Side-chain changes at the interface of a nanobody and an Lrp/AsnC family regulator

The surface covered by the binder is a helix, the loop that follows it and the adjoining strand of an Lrp/AsnC family transcriptional regulator from the TACK group. The binder is a nanobody (VHH) of 119 residues, numbered sequentially along its chain rather than by an antibody scheme. All structures and outcomes here are computed, with each effect inferred by comparing predicted interfaces, and none is measured.

Target sequence: MYALTVKAYVLIQVTPGKTDEILEQLVKIQGVKQASPVTGRYDIIAYVEAESIADLGRIVTRSIRAISGVLSTETAVVISS

Starting nanobody: QVQLVESGGGLVQAGGSLRLSCGASGTISNQFFMGWYRQASGKQRELVASIFSYGSTDYADSVKGRFTISRDNAKNTVYLQMNSLKPEDTAVYYCKAVLVDRGIYDFYWGQGTQVTVSS

Here is the predicted structure of the unmutated complex.
């Protein structure tokens, strides 16, 4: 991995009725650059930038998934420059 | 595009006070969240104080009772009043804003200002 920023979309499912509360926690997380509540299979899509794949993994597992009410996440790493 | 600029950092003796300011170079409307973070050398950046658009504030345990976040909406400026400073407060302090436009939450960071507390 070269010293380039890793970019990813994190697709988040949340406990029904908890979207606003989870957005309030998401805005506190370093590495999150954009977020939107959405319709469909997922409830929130967050755009995340990280220094490495390992750092991205820590953001997802230790920060995003740690928010009470987050049921699941799926991470889609951006593959083009 | 919004740019955030911190000011007010510097060198201060333990027990002293500093007031940090975070101003925007453009118009800030639809702000959802404003916050101050700090990063000490070799450590992870941590949230120290935050304020939501609806007025709710929160503080890290390590700064409660000593630091106060406030906002001047007319000037698009957020402040951090830091009292009873300790050497452990030495860090680069960063301002963060989250703006909401039609469901899109966009996150902005300032460049940081150094605070050094000597014993």
């Amino acid at each position: 991995m070269y010293a380039l920023t890793v970019k990813a979309y994190v697709l988040i499912q949340v406990t029904p009725g908890k979207t606003d509360e989870i957005l309030e926690q998401l805005v506190k997380i370093q590495g999150v650059k954009q977020a939107s509540p959405v319709t469909g299979r997922y409830d929130i899509i967050a755009y995340v930038e990280a220094e490495s794949i390992a750092d991205l993994g820590r953001i997802v597992t230790r920060s995003i998934r740690a928010i009470s009410g987050v049921l699941s996440t799926e991470t889609a790493v951006v593959i083009s420059s | 595009q919004v740019q955030l600029v911190e000011s007010g950092g510097g060198l201060v003796q333990a027990g002293g006070s500093l007031r940090l300011s975070c101003g925007a170079s453009g118009t800030i409307s639809n702000q959802f969240f404003m916050g101050w973070y700090r990063q000490a050398s070799g450590k992870q950046r941590e949230l120290v104080a935050s304020i939501f658009s609806y007025g709710s504030t929160d503080y890290a345990d390590s700064v409660k009772g000593r630091f106060t976040i406030s906002r001047d909406n007319a000037k698009n400026t957020v402040y951090l009043q830091m009292n009873s400073l300790k050497p452990e407060d030495t860090a680069v302090y960063y301002c963060k804003a989250v703006l909401v436009d039609r469901g899109i939450y966009d996150f902005y960071w300032g460049q940081g200002t150094q605070v050094t507390v000597s014993s």

The target's helix presents hydrophobic L23 and V27 beside charged E24 and K28, the loop carries Q30 and V32, and the strand runs from K33 to P37. The nanobody's CDR1 and CDR2 face the helix, its framework reaches K28 and the loop, and CDR3 pairs with the strand. Each round alters the running best, initially the starting design. Residues belong to the binder unless marked as the target's.

1. Y105M + F107Y alters the CDR3 aromatics. Y105 rests on target L23, A35 and P37, and F107 on target L26, V27 and V32 to Q34; both make backbone hydrogen bonds to the strand. The variant comes out far behind in the prediction. It has no reliable pose, so the cause is uncertain: methionine gives up a flat packing surface, while tyrosine may push a hydroxyl into a crowded site.

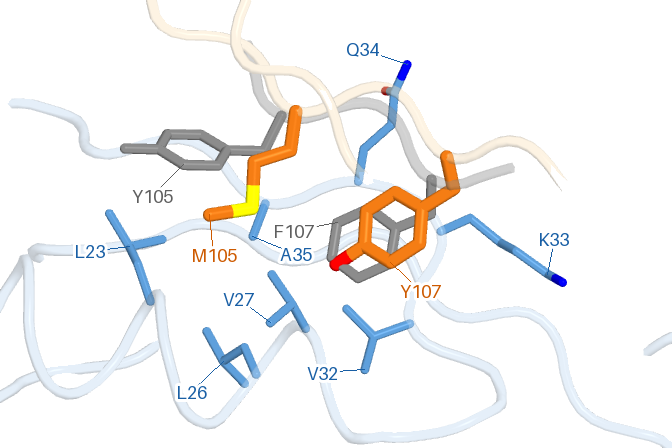
F107Y and Y105M near target L23, V27 and V32 to A35, with old side chains gray, new ones orange and target residues blue. In every panel, a dashed line is a polar contact in that particular model; only those that persist from model to model count as bonds in the text.

2. F32Y + Y54F adds a hydroxyl in CDR1 and removes one in CDR2. F32 lies against target E24 and V27, and Y54 hydrogen-bonds to target E24. The pair is computed to be favorable and becomes the running best. Y32 keeps the contact with target V27, while F54 packs against target E24. That hydrogen bond seems dispensable, perhaps because an exposed glutamate is well served by water, but neither change can be credited alone.

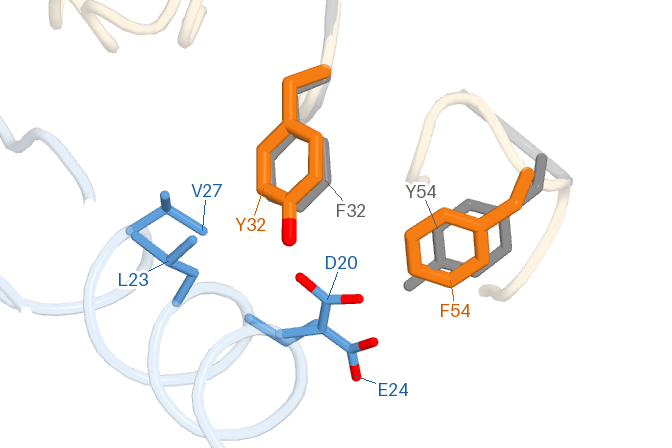
F32Y and Y54F beside target D20, L23, E24 and V27.

3. Y105L + D106L replaces the ring over target L23, A35 and P37 and the aspartate hydrogen-bonded to target Q34. The result is computed to be strongly unfavorable. L105 keeps its backbone pairing but no longer reaches target P37, and L106 only packs against target Q34. G103 also loses its bond to target S36, and I104 its contact with target Q34, suggesting that CDR3 loosens along the strand.

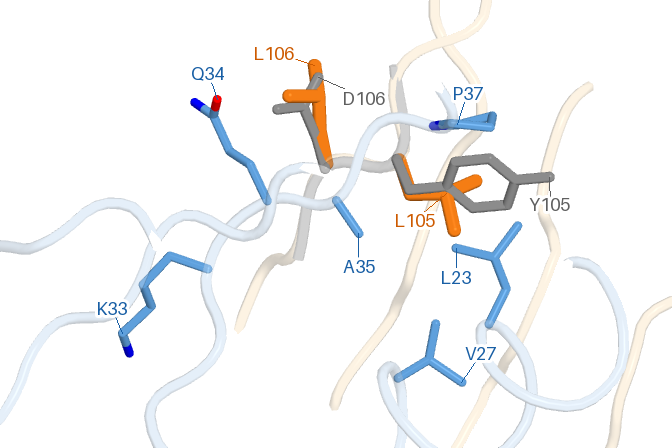
Y105L and D106L with target L23, Q34, A35 and P37.

4. Y32Q + D106T + F107Y changes the residues touching target V27, Q34 and the stretch from V27 to Q34, respectively. In the prediction it falls far behind, with no dependable placement on the target. F107Y recurs from round 1, which casts suspicion on it, although losing the ring at position 32 could also matter.

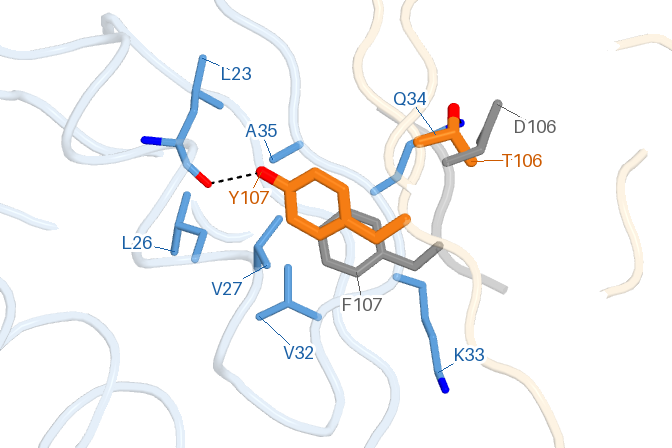
F107Y and D106T near target V27 and V32 to A35.

5. F54L + I104T + F107D reduces hydrophobic bulk: F54 touches target E24, I104 target Q34, and F107 target V27 and V32 to Q34. This is computed to be highly unfavorable, and the pose is uncertain. A carboxylate beside a valine and backbone carbonyls could be costly to shield from water, though the other changes may contribute.

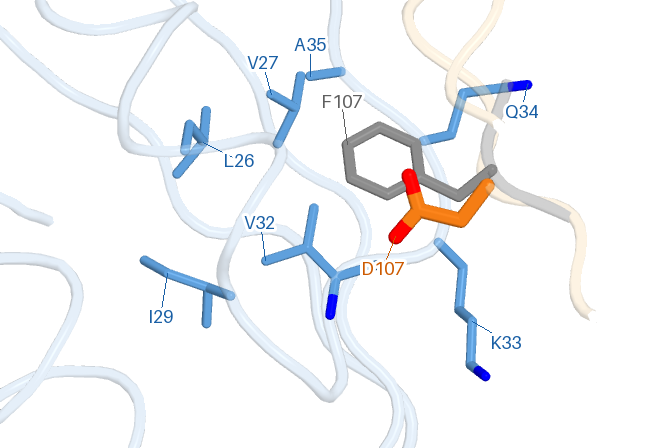
F107D, laid onto the earlier design's pose, near target V27, V32, K33 and Q34.

6. F33Y + G103K + I104V acts on F33, which covers target V27 and K28, G103, whose backbone bonds to target S36, and I104, which meets target Q34. The design comes out well behind in the prediction. Y33 and V104 keep their partners, but K103 merely grazes target A35 to P37 without the hydrogen bond, and framework L47 leaves target K28. Glycine may permit a backbone shape that lysine cannot easily adopt.

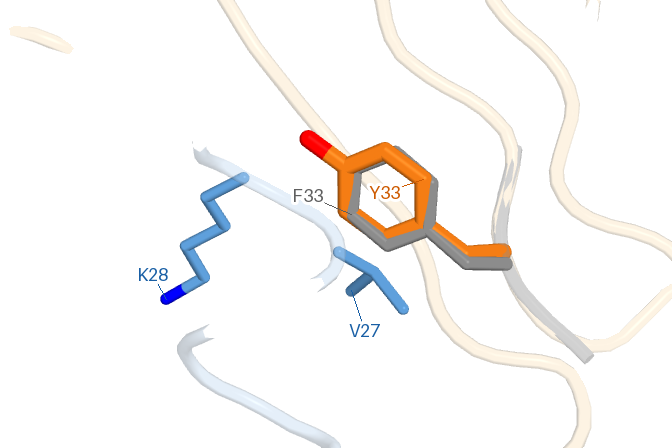
F33Y against target V27 and K28.

7. Y32R + F54W + F107L replaces the rings on target V27, on target E24 and at the start of the target's strand. The combination is computed to be very unfavorable. No trustworthy complex emerges to explain why; a charge beside the valine, a bulkier ring and a branched residue at 107 are all possible causes.

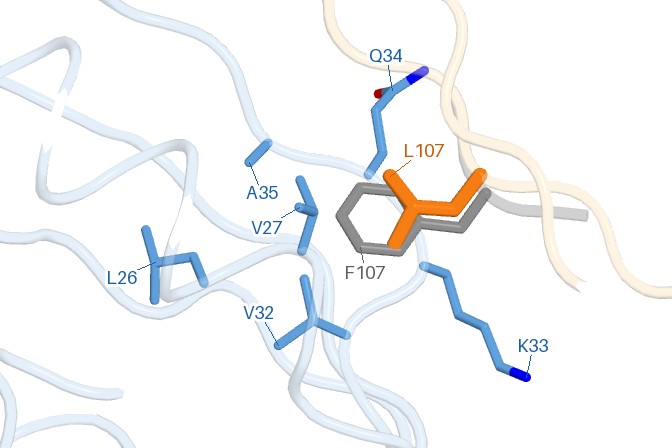
F107L near target L26, V27 and V32 to A35.

8. S56K + D58E + F107S involves S56, which has no stable target contact, D58, which forms a salt bridge with target K28, and F107, which lies on target V27 and V32 to Q34. The variant comes out ahead in the prediction and is carried forward. K56 gains a salt bridge to target E24, and E58 retains the one to target K28. S107 keeps the backbone pairing with target K33 and hydrogen-bonds to the backbone of target V32, while D106 adds packing against target Q34. Complementary charge and a small hydrogen-bonding side chain plausibly help, in unknown proportions; the ring at 107 is evidently not essential here.

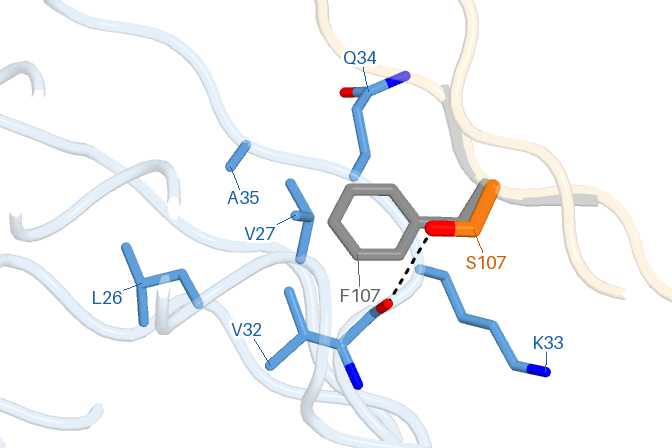
F107S beside target V27, V32, K33 and Q34.

9. Q31I + V100D + D106N changes Q31 and V100, neither in steady contact with the target, and D106, which bonds to and packs against target Q34. The set is computed to be favorable and becomes the running best. I31 and D100 still make no steady contact, N106 keeps the hydrogen bond without the packing, and Y32 now also reaches target L23. A neutral amide suits a glutamine partner, but the contacts do not clearly explain the gain.

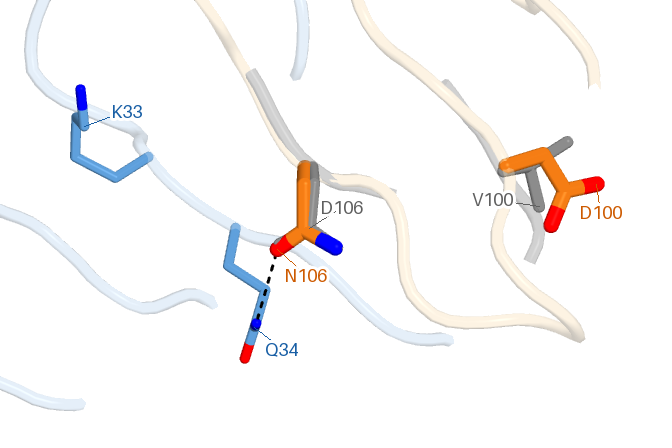
D106N and V100D, with target K33 and Q34.

10. F33P + I104L + S107R alters the ring on target V27 and K28, the contact with target Q34, and the serine bonded to the backbone of target V32 and K33. It comes out far behind in the prediction, without a credible pose. Proline removes the ring and may distort CDR1, and arginine may be too long for the serine's site.

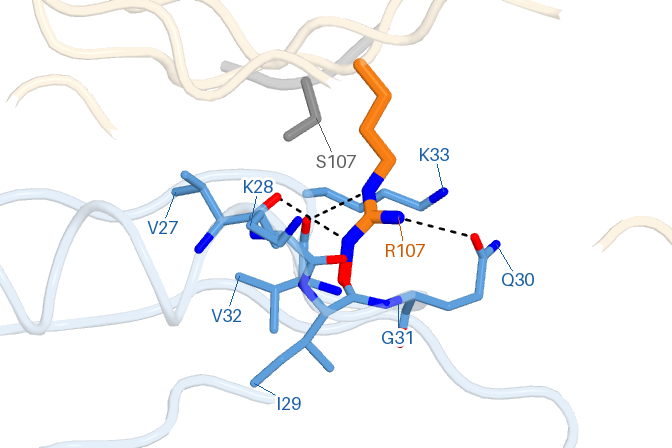
S107R near target V27 to K33.

11. F52Y + Y105S changes F52, which lies across target E24 and K28, and Y105, which covers target L23, A35 and P37. The computed effect is strongly unfavorable, and the binder's position is unresolved. Serine would leave that hydrophobic patch largely uncovered, a likely cost, although the hydroxyl added at 52 is not tested alone.

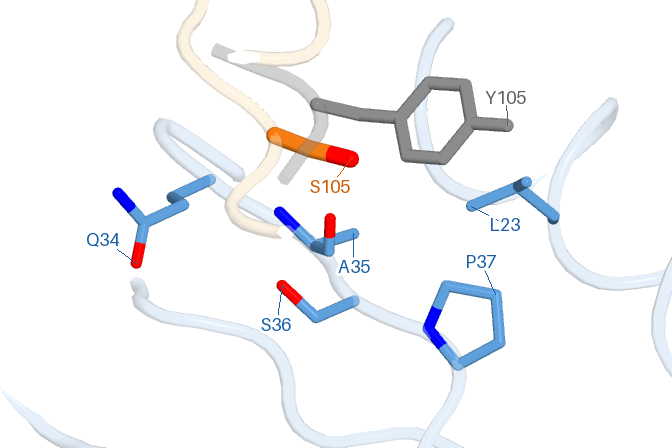
Y105S, laid onto the earlier design's pose, near target L23, A35 and P37.

12. N30S + F54Y changes N30, which has no steady target contact, and F54, which packs against target E24. The variant comes out about level in the prediction, so the running best stands. S30 remains out of contact, while Y54 both packs against and hydrogen-bonds to target E24. As round 2 also suggests, this bond appears to add little, and either ring serves.

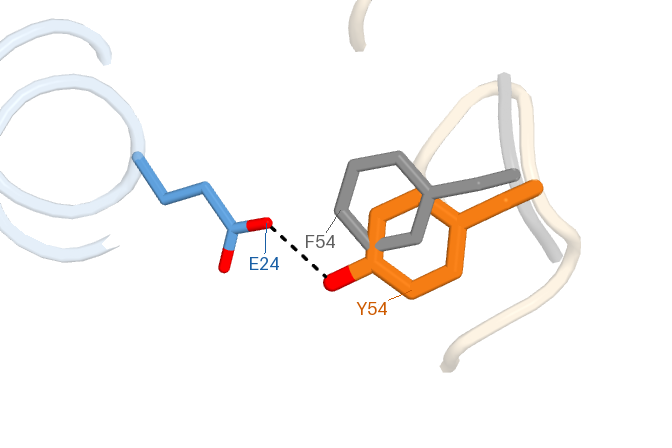
F54Y beside target E24.

13. F52I + K56P + Y105F affects the ring on target E24 and K28, the salt bridge to target E24, and the ring on target L23, A35 and P37. It is computed to be markedly unfavorable. F105 preserves the tyrosine's contacts, but I52 no longer reaches target K28, P56 has no steady partner, and F54 leaves target E24, which Y32 now touches. The losses cluster in CDR2, making it the likelier source of the decline.

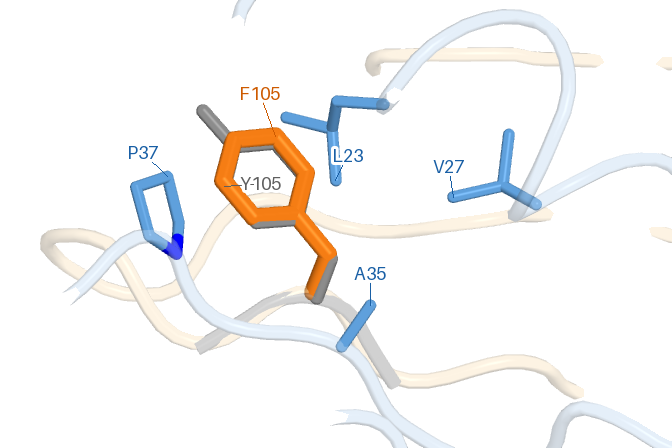
Y105F with target L23, V27, A35 and P37.

14. Y32H + E58D + S107Q replaces the ring on target L23 and V27, the salt-bridge partner of target K28, and the serine at target V32 and K33. The prediction puts it far behind and yields no reliable pose. Aspartate at 58 paired with target K28 in earlier designs, so the more polar ring at 32 or the longer side chain at 107 is more suspect.

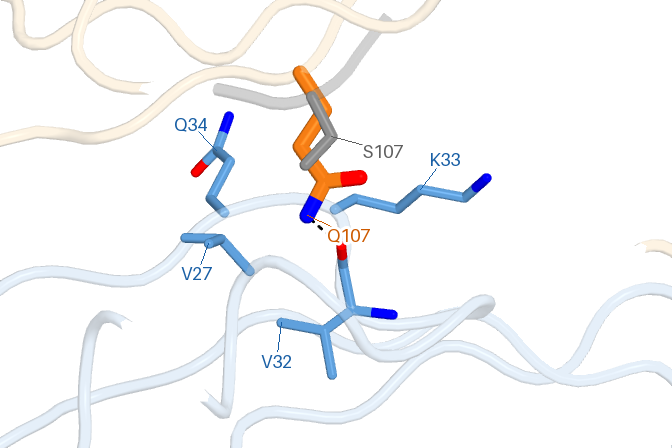
S107Q near target V27, V32, K33 and Q34.

15. Y32F + G103L + S107L changes the contact with target L23 and V27 and the residues bonded to target S36, V32 and K33. This is computed to be heavily unfavorable, with no convincing placement. Phenylalanine at 32 was accommodated in the starting design, which points toward the leucines: one displaces a flexible glycine, and the other cannot supply serine's side-chain hydrogen bond.

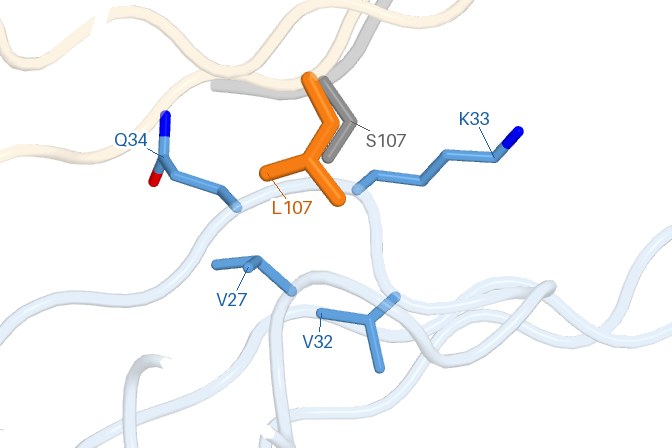
S107L near target V27, V32, K33 and Q34.

16. K96W + Y105I replaces the lysine bonded to the backbone of target V27 and I29 and the ring over target L23, A35 and P37. The design comes out far behind in the prediction, and its pose cannot be trusted. Tryptophan is unlikely to reproduce lysine's bonds at the helix end, and isoleucine may cover the patch less fully than a ring.

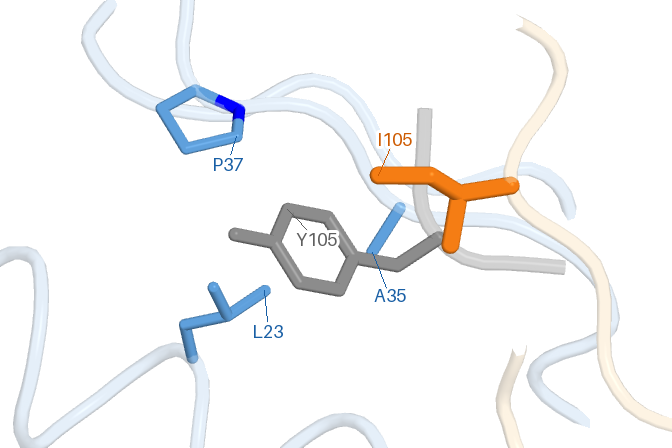
Y105I, laid onto the earlier design's pose, near target L23, A35 and P37.

The best design overall is that of round 9, carrying Q31I + F32Y + Y54F + S56K + D58E + V100D + D106N + F107S. It comes out far ahead of the start in the prediction, with a confidently modelled interface.

Final nanobody: QVQLVESGGGLVQAGGSLRLSCGASGTISNIYFMGWYRQASGKQRELVASIFSFGKTEYADSVKGRFTISRDNAKNTVYLQMNSLKPEDTAVYYCKAVLDDRGIYNSYWGQGTQVTVSS

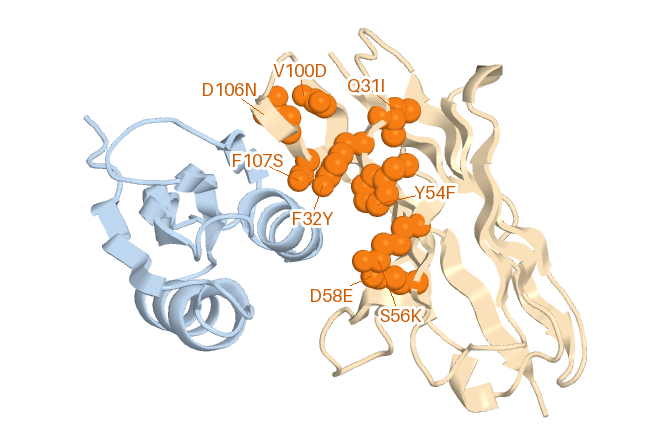
The whole final complex, with the target pale blue, the binder pale orange and side chains that differ from the start as orange spheres.

Since every round combines changes, the preferences at single positions remain inferences. On the target's helix, the predictions favor aromatic residues at binder positions 32, 33 and 52, covering target L23, V27, E24 and K28, with phenylalanine or tyrosine at 54. They also favor complementary charges, K56 facing target E24 and an acidic residue at 58 facing target K28, with K96 retained against the backbone at the helix end. Framework Y37 and L47 meet target K28, and R45 and W109 meet target Q30, though none of these is varied.

Along the target's strand, the predictions favor intact CDR3 backbone pairing, with glycine at 103, isoleucine at 104, tyrosine at 105 over target L23, A35 and P37, and asparagine or aspartate at 106 for target Q34. Position 107 accommodates phenylalanine, but the leading design has serine bonded to the target's backbone. They count against combinations that remove the ring at 105, put a large side chain at 103, introduce proline at 33 or 56, or place tyrosine, leucine, glutamine or a charged residue at 107.